# Fitting a nanobody to a Corallincola N-acetyltransferase

This site on an N-acetyltransferase from Corallincola posed a problem of mixed chemistry. It combined a helical face bearing arginines, a strand region with opposite charges close together, and loops offering small side chains and exposed backbone. A nanobody settling there had to compensate polar groups for the water it displaced. Every structure and binding outcome described here came from computation, and none was measured.

Target sequence: MGTLCCSTRINYHPVNEQHLHALVALDSDPEVMRYINGGNPTPVQHYRERVLPRWQALAERASHLGFFVMEHQEDGRILGWVHNRPFVDAKGDETGELELGYRLFRCEWGQGYAKEAAAWVLNNSKQRKEASKLVAIAMPDNLASIAVMRHVGMSKEHSYTHATGVEVVKYSCQLD

Starting nanobody: EVQLVESGGGLVQAGGSLRLSCVASGITIGDYAIAWYRQPPGNERDWVATIDGDITRYADSVKGRFTVSRDNAKNTLYLQMNSLEPEDTATYYCWDVDLRIWGQGTLVTVSS

This is the structural model for those sequences.
């Protein structure tokens, strides 16, 4: 009952309270957070009271929006999460584009899970026909993240200063 | 309820200084990346500065003139603006990067 959608190896679950300890554990790894500036460890209570409700509210806007926990089909282990959310540009405004993001436990890297989840988000976004583009951003030297973006057919648009003050590259693909 | 409230705006002469405040409620401000943005009259919003933990970053147009600081005891961020120029005239906002929450803004007018 916890699986609404899946891909080859992964079940995707809208994030909820039962995932809270996994989320905290994920963000406690400095290598996972290496390219995620603004990622001071978040206290568990802040996650429960502030972050999780805002993440859950995305699904109320549309069923394809939100943060989705990635569960491996064979053993039920949590791999990380993937999101589909409104993109916010350099001015802080929603553009009508969708933003792909993902974060995986370090021990799960190198297995193609991020690429699989990115493709899942892309396919769901295309079927909705509600936005023109799927976008992703990363620091320029985060080559692993950029490889995932390229794998699902994204091309570089431009660089800009993110609201965290760091330079990022924007990749996108059409959803029409 | 999480809120960010800016204050300290006003009219100031070119070359002058002004300190803006961003008071947070419902969060501990030091746990978040908080950005300052400004919107000049009739123009788009521009990024000004960000504080994230102990790291501060500034737009090129304000480097050396503006400083962001934090007072954890008051749950407040400050934007110290020195050597103000007429092009610094704008409504200034603070913005929680992760929660995507805007403050209401405070108007700064720099006269020549």
């Amino acid at each position: 009952m916890g699986t609404l959608c899946c891909s080859t190896r992964i079940n995707y679950h809208p994030v909820n309270e039962q995932h809270l300890h996994a989320l905290v554990a994920l963000d406690s790894d400095p290598e996972v957070m290496r390219y995620i500036n603004g990622g001071n460890p978040t206290p568990v209570q802040h996650y429960r009271e502030r972050v999780l409700p805002r993440w859950q509210a995305l699904a109320e806007r549309a069923s394809h929006l939100g943060f989705f926990v990635m569960e491996h089909q064979e053993d039920g282990r949590i791999l990380g999460w993937v999101h589909n959310r409104p993109f916010v540009d350099a001015k802080g405004d929603e553009t009508g584009e969708l933003e792909l993001g993902y974060r995986l436990f370090r021990c799960e890297w190198g297995q193609g899970y991020a690429k699989e989840a990115a493709a899942w988000v892309l396919n769901n976004s295309k079927q909705r026909k509600e936005a023109s583009k799927l976008v992703a951003i990363a620091m320029p030297d985060n080559l692993a993240s950029i490889a995932v973006m390229r794998h699902v057919g994204m091309s570089k648009e431009h660089s800009y200063t993110h609201a965290t003050g760091v330079e990022v590259v924007k990749y996108s693909c059409q959803l029409d | 309820e999480v809120q960010l409230v800016e204050s300290g705006g006003g009219l100031v002469q070119a070359g002058g200084s002004l300190r803006l405040s961003c008071v947070a409620s419902g969060i501990t401000i030091g746990d978040y990346a908080i950005a300052w943005y400004r919107q000049p009259p009739g123009n788009e919003r521009d990024w000004v500065a960000t504080i994230d933990g102990d790291i501060t970053r500034y737009a090129d147009s304000v480097k050396g003139r503006f400083t962001v600081s934090r007072d954890n005891a008051k749950n407040t961020l400050y934007l110290q603006m020195n050597s103000l120029e007429p092009e610094d005239t704008a409504t200034y906002y603070c913005w929680d990067v992760d929660l995507r929450i805007w403050g209401q803004g405070t108007l700064v007018t720099v006269s020549s």

Residues were numbered sequentially along each chain, without an antibody scheme. At the start, the binder's framework lay against the target loops around Lys91 and Ala163, its CDR2 loop met target Ala163 through Val166, and its CDR3 loop reached target Arg54, Val88 and Glu99. In each round, a script made replacements in the running best.

## CDR2 and the base of CDR1

In round 1, the binder replacement Arg57Tyr greatly decreased predicted affinity for the target. The arginine had hydrogen-bonded to the backbone of target Thr164 and lain along Gly165 and Val166, whereas tyrosine only rested against Thr164. Target Ala163 gained contact with binder Trp47 but lost it with binder Val97. The rigid ring probably could not follow this loop as arginine had.

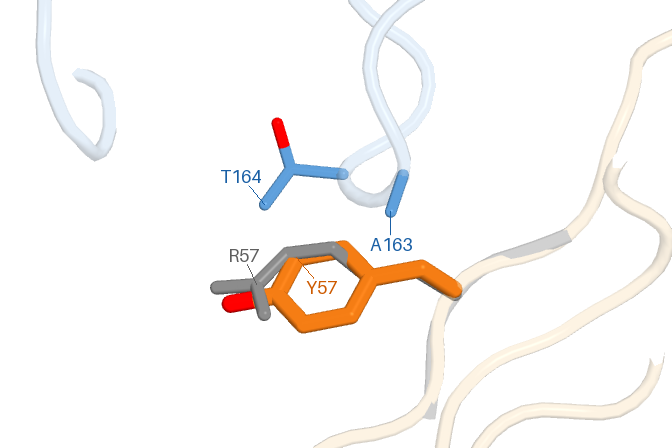
Arg57Tyr near target Ala163 and Thr164, with the old binder laid onto the new pose, the old side chain gray, the new one orange and target residues blue. In every panel, a dashed line is a polar contact in that particular model; a bond that most other predictions lack is treated as absent in the text.

The effect of Ile34Leu on predicted binding, in round 2, was positive. Neither side chain kept contact with the target, but binder Asp96 gained a salt bridge to target Arg50, and binder Leu99 settled against the same arginine. The benefit was presumably indirect, perhaps through repacking beneath the binding loops. Leu34 was carried forward.

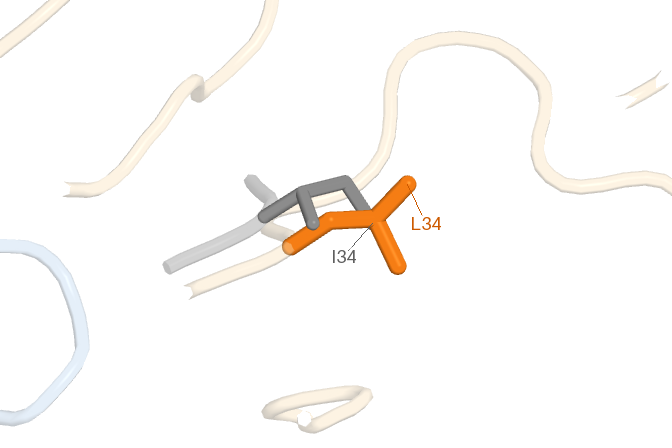
Ile34Leu, with no target residue near enough to be drawn.

## The binder loops between target Arg50 and Thr164

Round 3 combined Tyr32Met, Arg57Lys and Val97Thr, and the modelled grip on the target loosened sharply. Binder Tyr32 had hydrogen-bonded to target His46, binder Arg57 had held the backbone of target Thr164, and binder Val97 had touched target Ala163. The variant could not be placed reliably, and the loss could not be assigned to any one replacement.

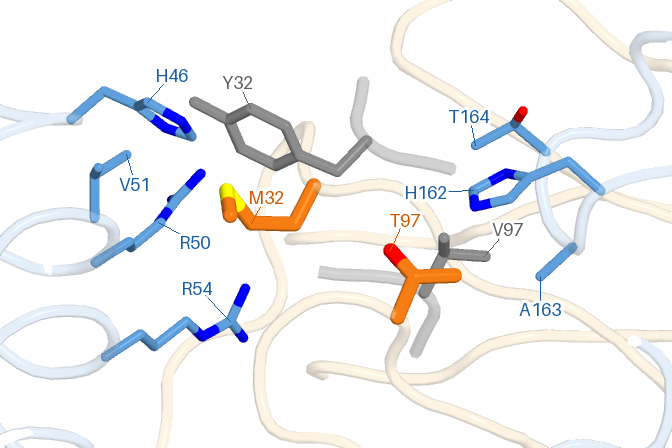
Tyr32Met and Val97Thr, with target His46, Arg50, Arg54, Ala163 and Thr164.

In round 4's Thr50Gln and Asp96Lys variant, predicted recognition of the target was far poorer than in the running best. Binder Thr50 had hydrogen-bonded to the backbone of target Ala163, and binder Asp96 had paired with target Arg50. No dependable pose emerged. A lysine facing that arginine could have been repelled, although the longer glutamine may also have contributed.

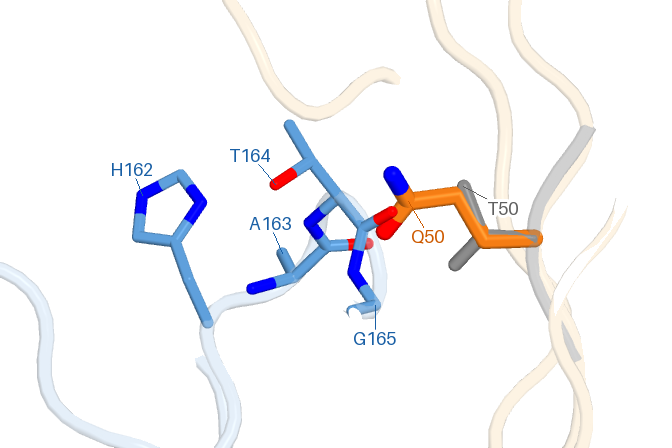
Thr50Gln, with the variant laid onto the earlier design's pose beside target His162, Ala163, Thr164 and Gly165.

Together, Asp96Gly, Val97Thr and Leu99Phe greatly decreased computed affinity in round 5. Glycine removed the charge that had paired with target Arg50, threonine added a hydroxyl where valine had met target Ala163, and phenylalanine enlarged a side chain lying against target Arg50 and Arg54. With the new binding arrangement uncertain, each remained a possible cause.

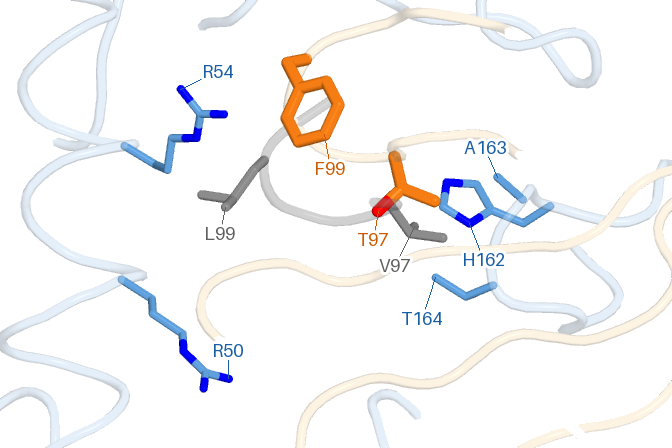
Val97Thr and Leu99Phe, with target Arg50, Arg54, His162, Ala163 and Thr164.

## CDR3 and CDR1 along the target's strands and helix

In round 6, the predicted effect of Arg100Lys on binding was strongly negative. Binder Arg100 had formed a salt bridge with target Glu99, hydrogen-bonded to the backbone of target Pro86, and lain against target Val88 and Arg85, despite the latter's like charge. Lysine kept the charge but yielded no trustworthy pose. This suggested that arginine's flat guanidinium group, which donates hydrogen bonds in several directions, mattered beyond its charge.

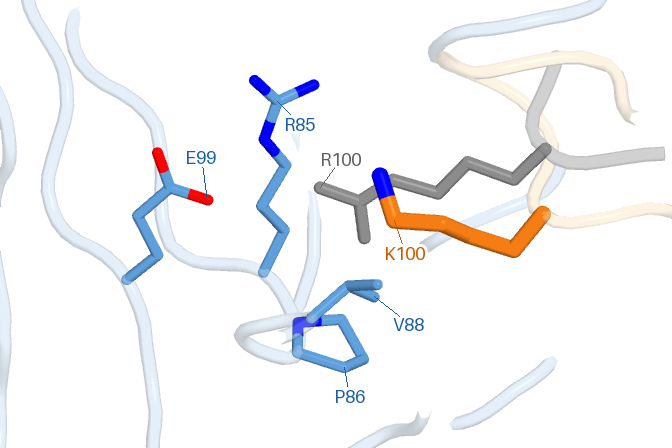
Arg100Lys, with target Arg85, Pro86, Val88 and Glu99.

With Thr28Ile and Thr56Leu in round 7, the predicted grip loosened. Binder Thr28 had only grazed target Arg50, while Ile28 hydrogen-bonded to it through the binder's backbone. Binder position 56 had no lasting target contact in either form. The contacts did not explain the decline.

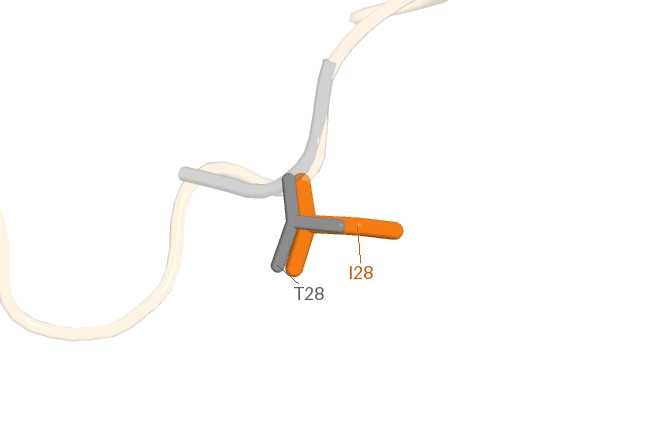
Thr28Ile, with no target residue close enough to appear.

Round 8 paired Ala33Leu with Arg100Gln, and modelled recognition fell far below that of the running best. Binder Leu33 made fuller contact with target Thr164 than alanine had, but Gln100 merely brushed target Arg54 and Val88, without arginine's bonds to target Pro86 and Glu99. The binder also shifted, and its Tyr32 lost the hydrogen bond to target His46. Losing the arginine seemed the likelier cause, though it was not isolated here.

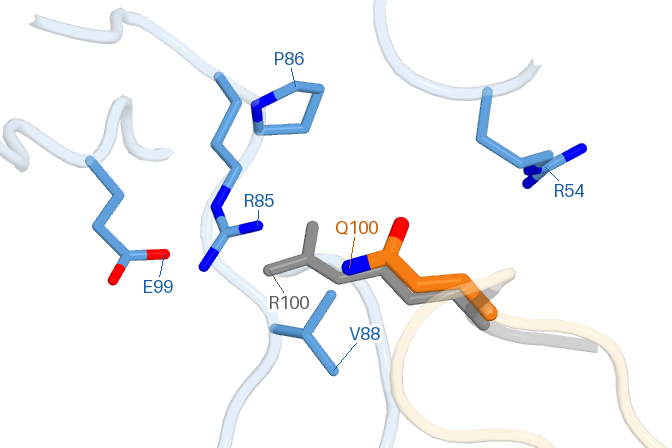
Arg100Gln, with target Arg54, Arg85, Pro86, Val88 and Glu99.

In round 9, Asp96Glu, Leu99Gln and Arg100Asp greatly decreased expected affinity. The original residues had engaged target Arg50, Arg54 and Glu99, and the variant found no convincing placement. Aspartate at binder position 100 would have brought a negative charge toward target Glu99, a plausible penalty that could not be separated from the other replacements.

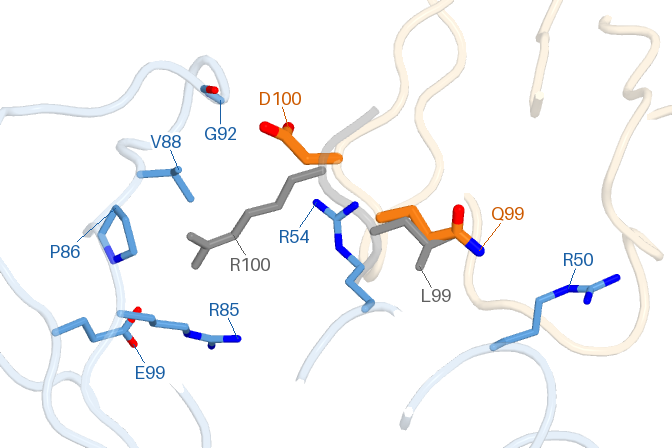
Arg100Asp and Leu99Gln, with target Arg50, Arg54, Arg85, Val88 and Glu99.

The joint effect of Ala33Pro and Asp98Glu on predicted binding was positive in round 10. Binder Asp98 had scarcely reached target Arg50 and Arg54. Glutamate, longer by one methylene, formed a salt bridge with target Arg50, hydrogen-bonded to His46 and rested against Val51. Binder Pro33, like alanine, only skimmed target Thr164. The added reach offered the clearest explanation, although proline may have helped by stiffening CDR1. Both replacements joined Leu34 in the running best.

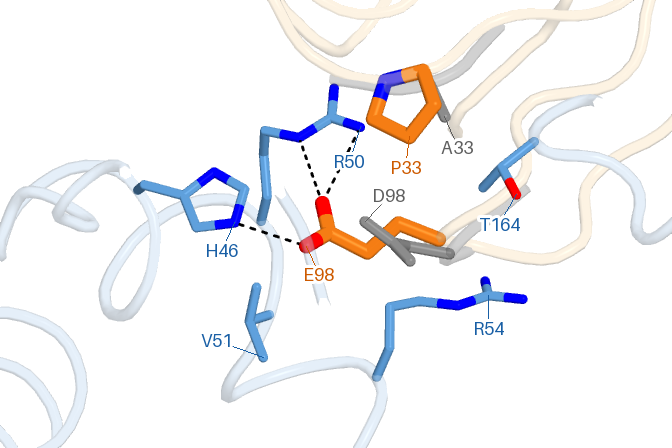
Asp98Glu and Ala33Pro, with target His46, Arg50, Val51, Arg54 and Thr164.

The computed grip of the Arg100Met variant loosened greatly in round 11. Methionine retained contact with target Val88 but lost the bonds to target Pro86 and Glu99. Elsewhere, binder Arg45 lost its hydrogen bond to the backbone of target Lys91. A long nonpolar chain apparently could not stand in for arginine's polar tip.

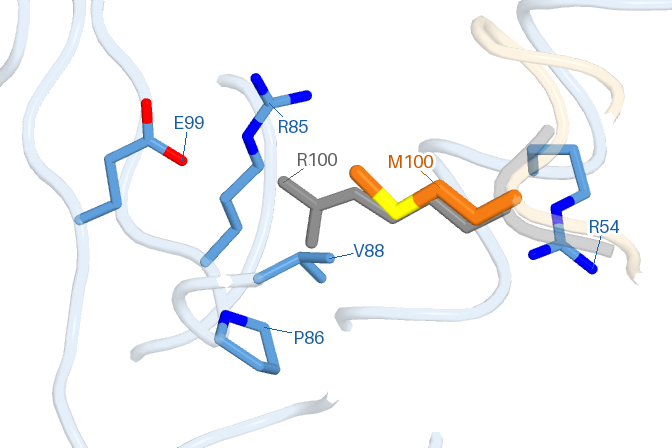
Arg100Met, with target Arg54, Arg85, Pro86, Val88 and Glu99.

## The target's His46 helix and Ala163 loop

With Thr28Trp, Tyr32Glu and Val97Ile in round 12, predicted recognition was far poorer than in the running best. Binder Trp28 gained contact with target His46, Glu32 added a salt bridge to target Arg50, and Ile97 reached target Thr164 as well as Ala163. The binder's framework picked up contacts with target Ala90 and Gly92, but its Trp47 left target Thr161 and Gly165, and its Arg45 lost the hydrogen bond to target Lys91. The local gains may have come at the expense of the framework's fit.

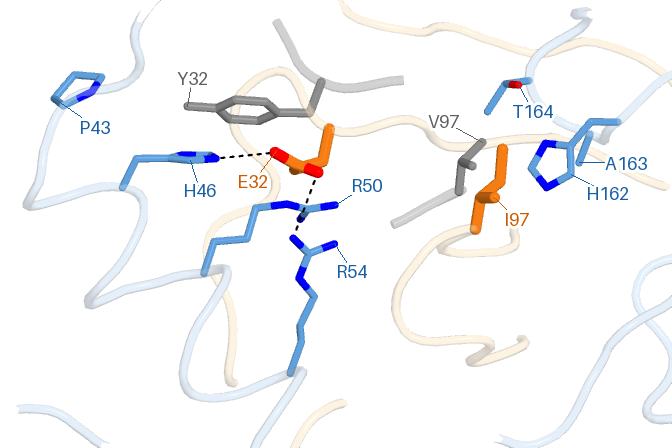
Tyr32Glu and Val97Ile, with target His46, Arg50, Arg54, Ala163 and Thr164.

In round 13, Asp31Glu, Tyr32Pro and Thr50Ala increased the binder's predicted affinity. Binder position 31 had no stable target contact before or after. Pro32 gave up tyrosine's hydrogen bond to target His46 but stayed against His46 and Arg50. Binder Ala50 still touched target Thr164, while binder Trp47 took over from the lost threonine in hydrogen-bonding to the backbone of target Ala163. A stiffer CDR1 or more room for Trp47 could have explained the gain. All three replacements were carried forward.

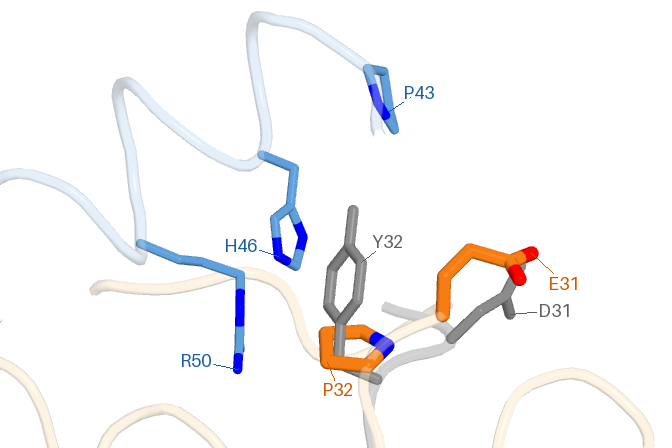
Tyr32Pro and Asp31Glu, with target Pro43, His46 and Arg50.

The combined effect of Ile29Leu, Val97Leu and Ile101Leu on modelled binding was negative in round 14. Binder position 29 still grazed target Arg50, and position 101 lost its faint contact with target Arg54. Binder Leu97 extended valine's contact with target Ala163 to Thr164, as isoleucine had. These small differences gave no clear reason for the decline.

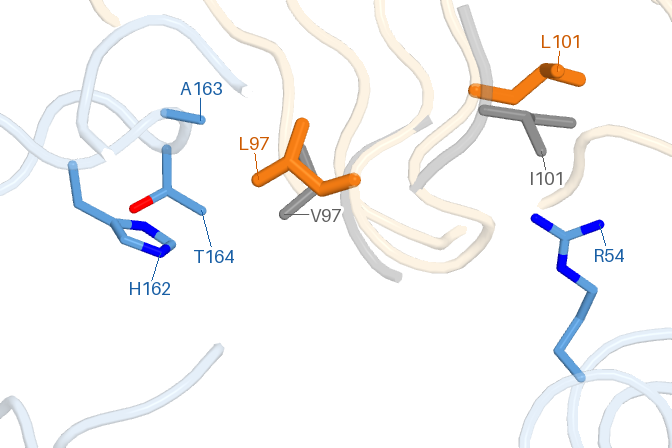
Val97Leu and Ile101Leu, with target Arg54, His162, Ala163 and Thr164.

## CDR3 between target Arg50 and Glu99

Round 15 brought Leu99Gln, Arg100Tyr and Ile101Leu, and the predicted grip loosened. Binder Gln99 hydrogen-bonded to the backbone of target Arg50 but lost leucine's contacts with target Arg54, which binder position 101 also stopped brushing. Tyr100 lay against target Arg54 and Val88 without bonding to target Pro86 or Glu99. The decline was milder than in other rounds that replaced Arg100, perhaps because the ring or the glutamine partly compensated.

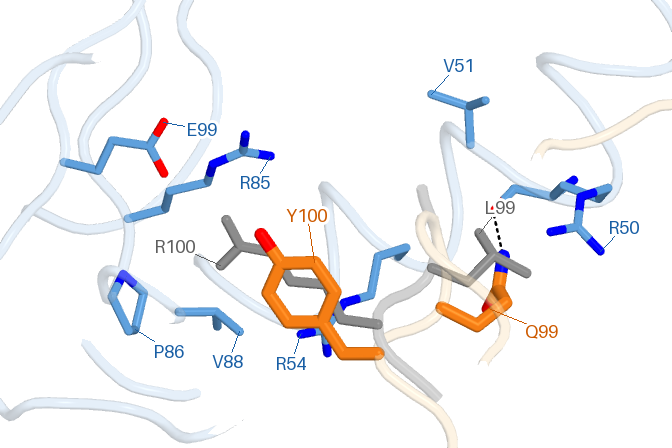
Arg100Tyr and Leu99Gln, with target Arg50, Arg54, Arg85, Val88 and Glu99.

For Arg57Leu, Val97Glu and Arg100Trp in round 16, computed recognition was much poorer than in the running best. The binder lost the arginines that had bonded to target Thr164, Pro86 and Glu99, and gained a charge where valine had met target Ala163. No reliable complex was obtained, so the share of each replacement stayed unknown.

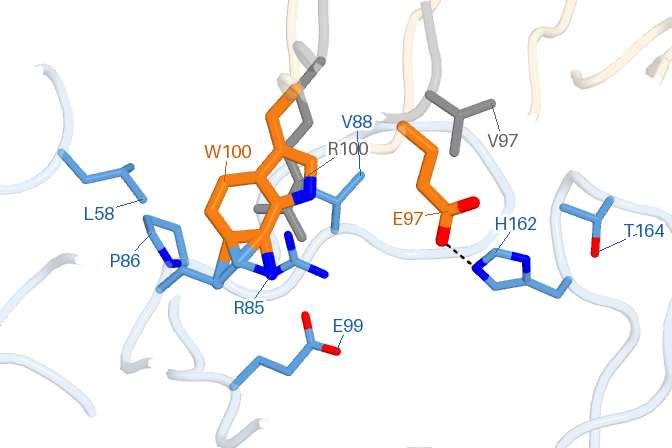
Arg100Trp and Val97Glu, with target Arg85, Pro86, Val88, Glu99, His162 and Thr164.

On its own, Asp96Gly greatly decreased predicted affinity in round 17. The salt bridge to target Arg50 disappeared, and glycine made no lasting contact in its place. Binder Glu98 was apparently not a sufficient partner for that arginine, although glycine may also have made CDR3 too flexible.

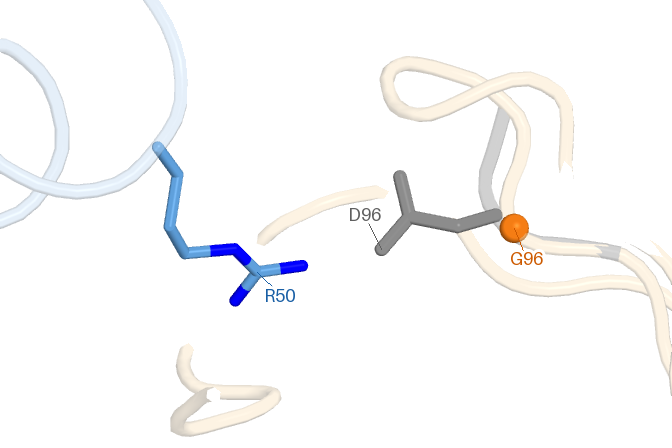
Asp96Gly, with target Arg50.

In round 18, the effect of Ile27Tyr and Arg100Glu on expected binding was strongly negative. Binder Tyr27 rested against target Arg50, as isoleucine had. Glu100 made only glancing contact with target Arg54, Arg85 and Val88, and arginine's bonds to target Pro86 and Glu99 were gone. The nearby target arginines seemed not to make this a good place for an acid, though the tyrosine's part was not tested separately.

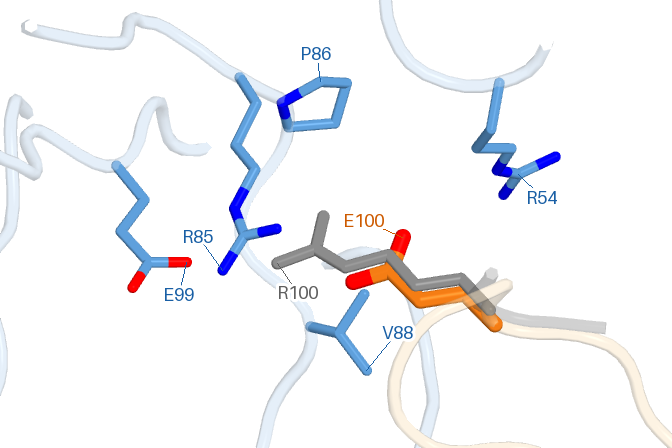
Arg100Glu, with target Arg54, Arg85, Pro86, Val88 and Glu99.

## The whole interface

The best design overall came from round 13 and was predicted to bind far better than the start, with a confidently modelled interface. It carried Asp31Glu, Tyr32Pro, Ala33Pro, Ile34Leu, Thr50Ala and Asp98Glu.

Final sequence: EVQLVESGGGLVQAGGSLRLSCVASGITIGEPPLAWYRQPPGNERDWVAAIDGDITRYADSVKGRFTVSRDNAKNTLYLQMNSLEPEDTATYYCWDVELRIWGQGTLVTVSS

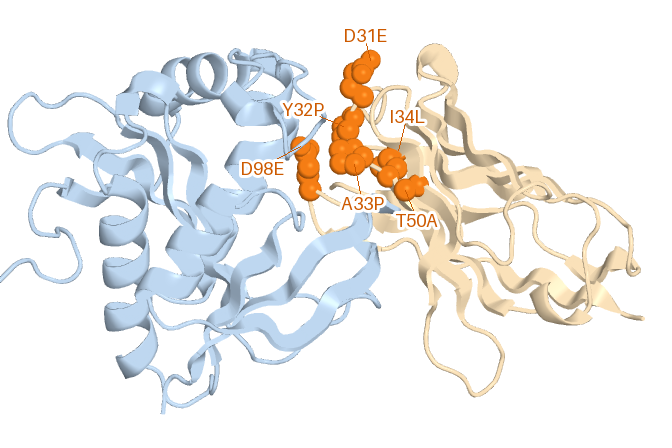
The whole final complex, with the target pale blue, the binder pale orange and the side chains that differ from the start as orange spheres.

The predictions favored a binder that met the target helix with acidic and nonpolar side chains. Binder Asp96 and Glu98 paired with target Arg50, while binder Ile27, Pro32 and Leu99 lay against it. They also favored arginine at binder position 100, for target Glu99 and the Pro86 backbone, and at position 57, for the target Thr164 backbone. Single replacements supported binder Arg57, Asp96 and Arg100, as well as Leu34 away from the interface. The prolines, Glu31, Ala50 and Glu98 were supported only in combination.

Around target Ala163 and Thr164, the preferred binder placed compact Pro33, Ala50 and Val97 beside aromatic Tyr37 and Trp47. Its framework residues Glu44 and Arg45, which were never varied, paired with target Lys91 and Asp93.

The predictions disfavored removing binder Asp96, putting tyrosine at position 57, and every substitute tried for Arg100, even lysine. Larger or more polar residues at binder position 97 appeared only in poorer variants, though never alone. Overall, they favored side chains with the reach and hydrogen-bonding shape to meet a particular partner over those that merely kept a charge or added bulk.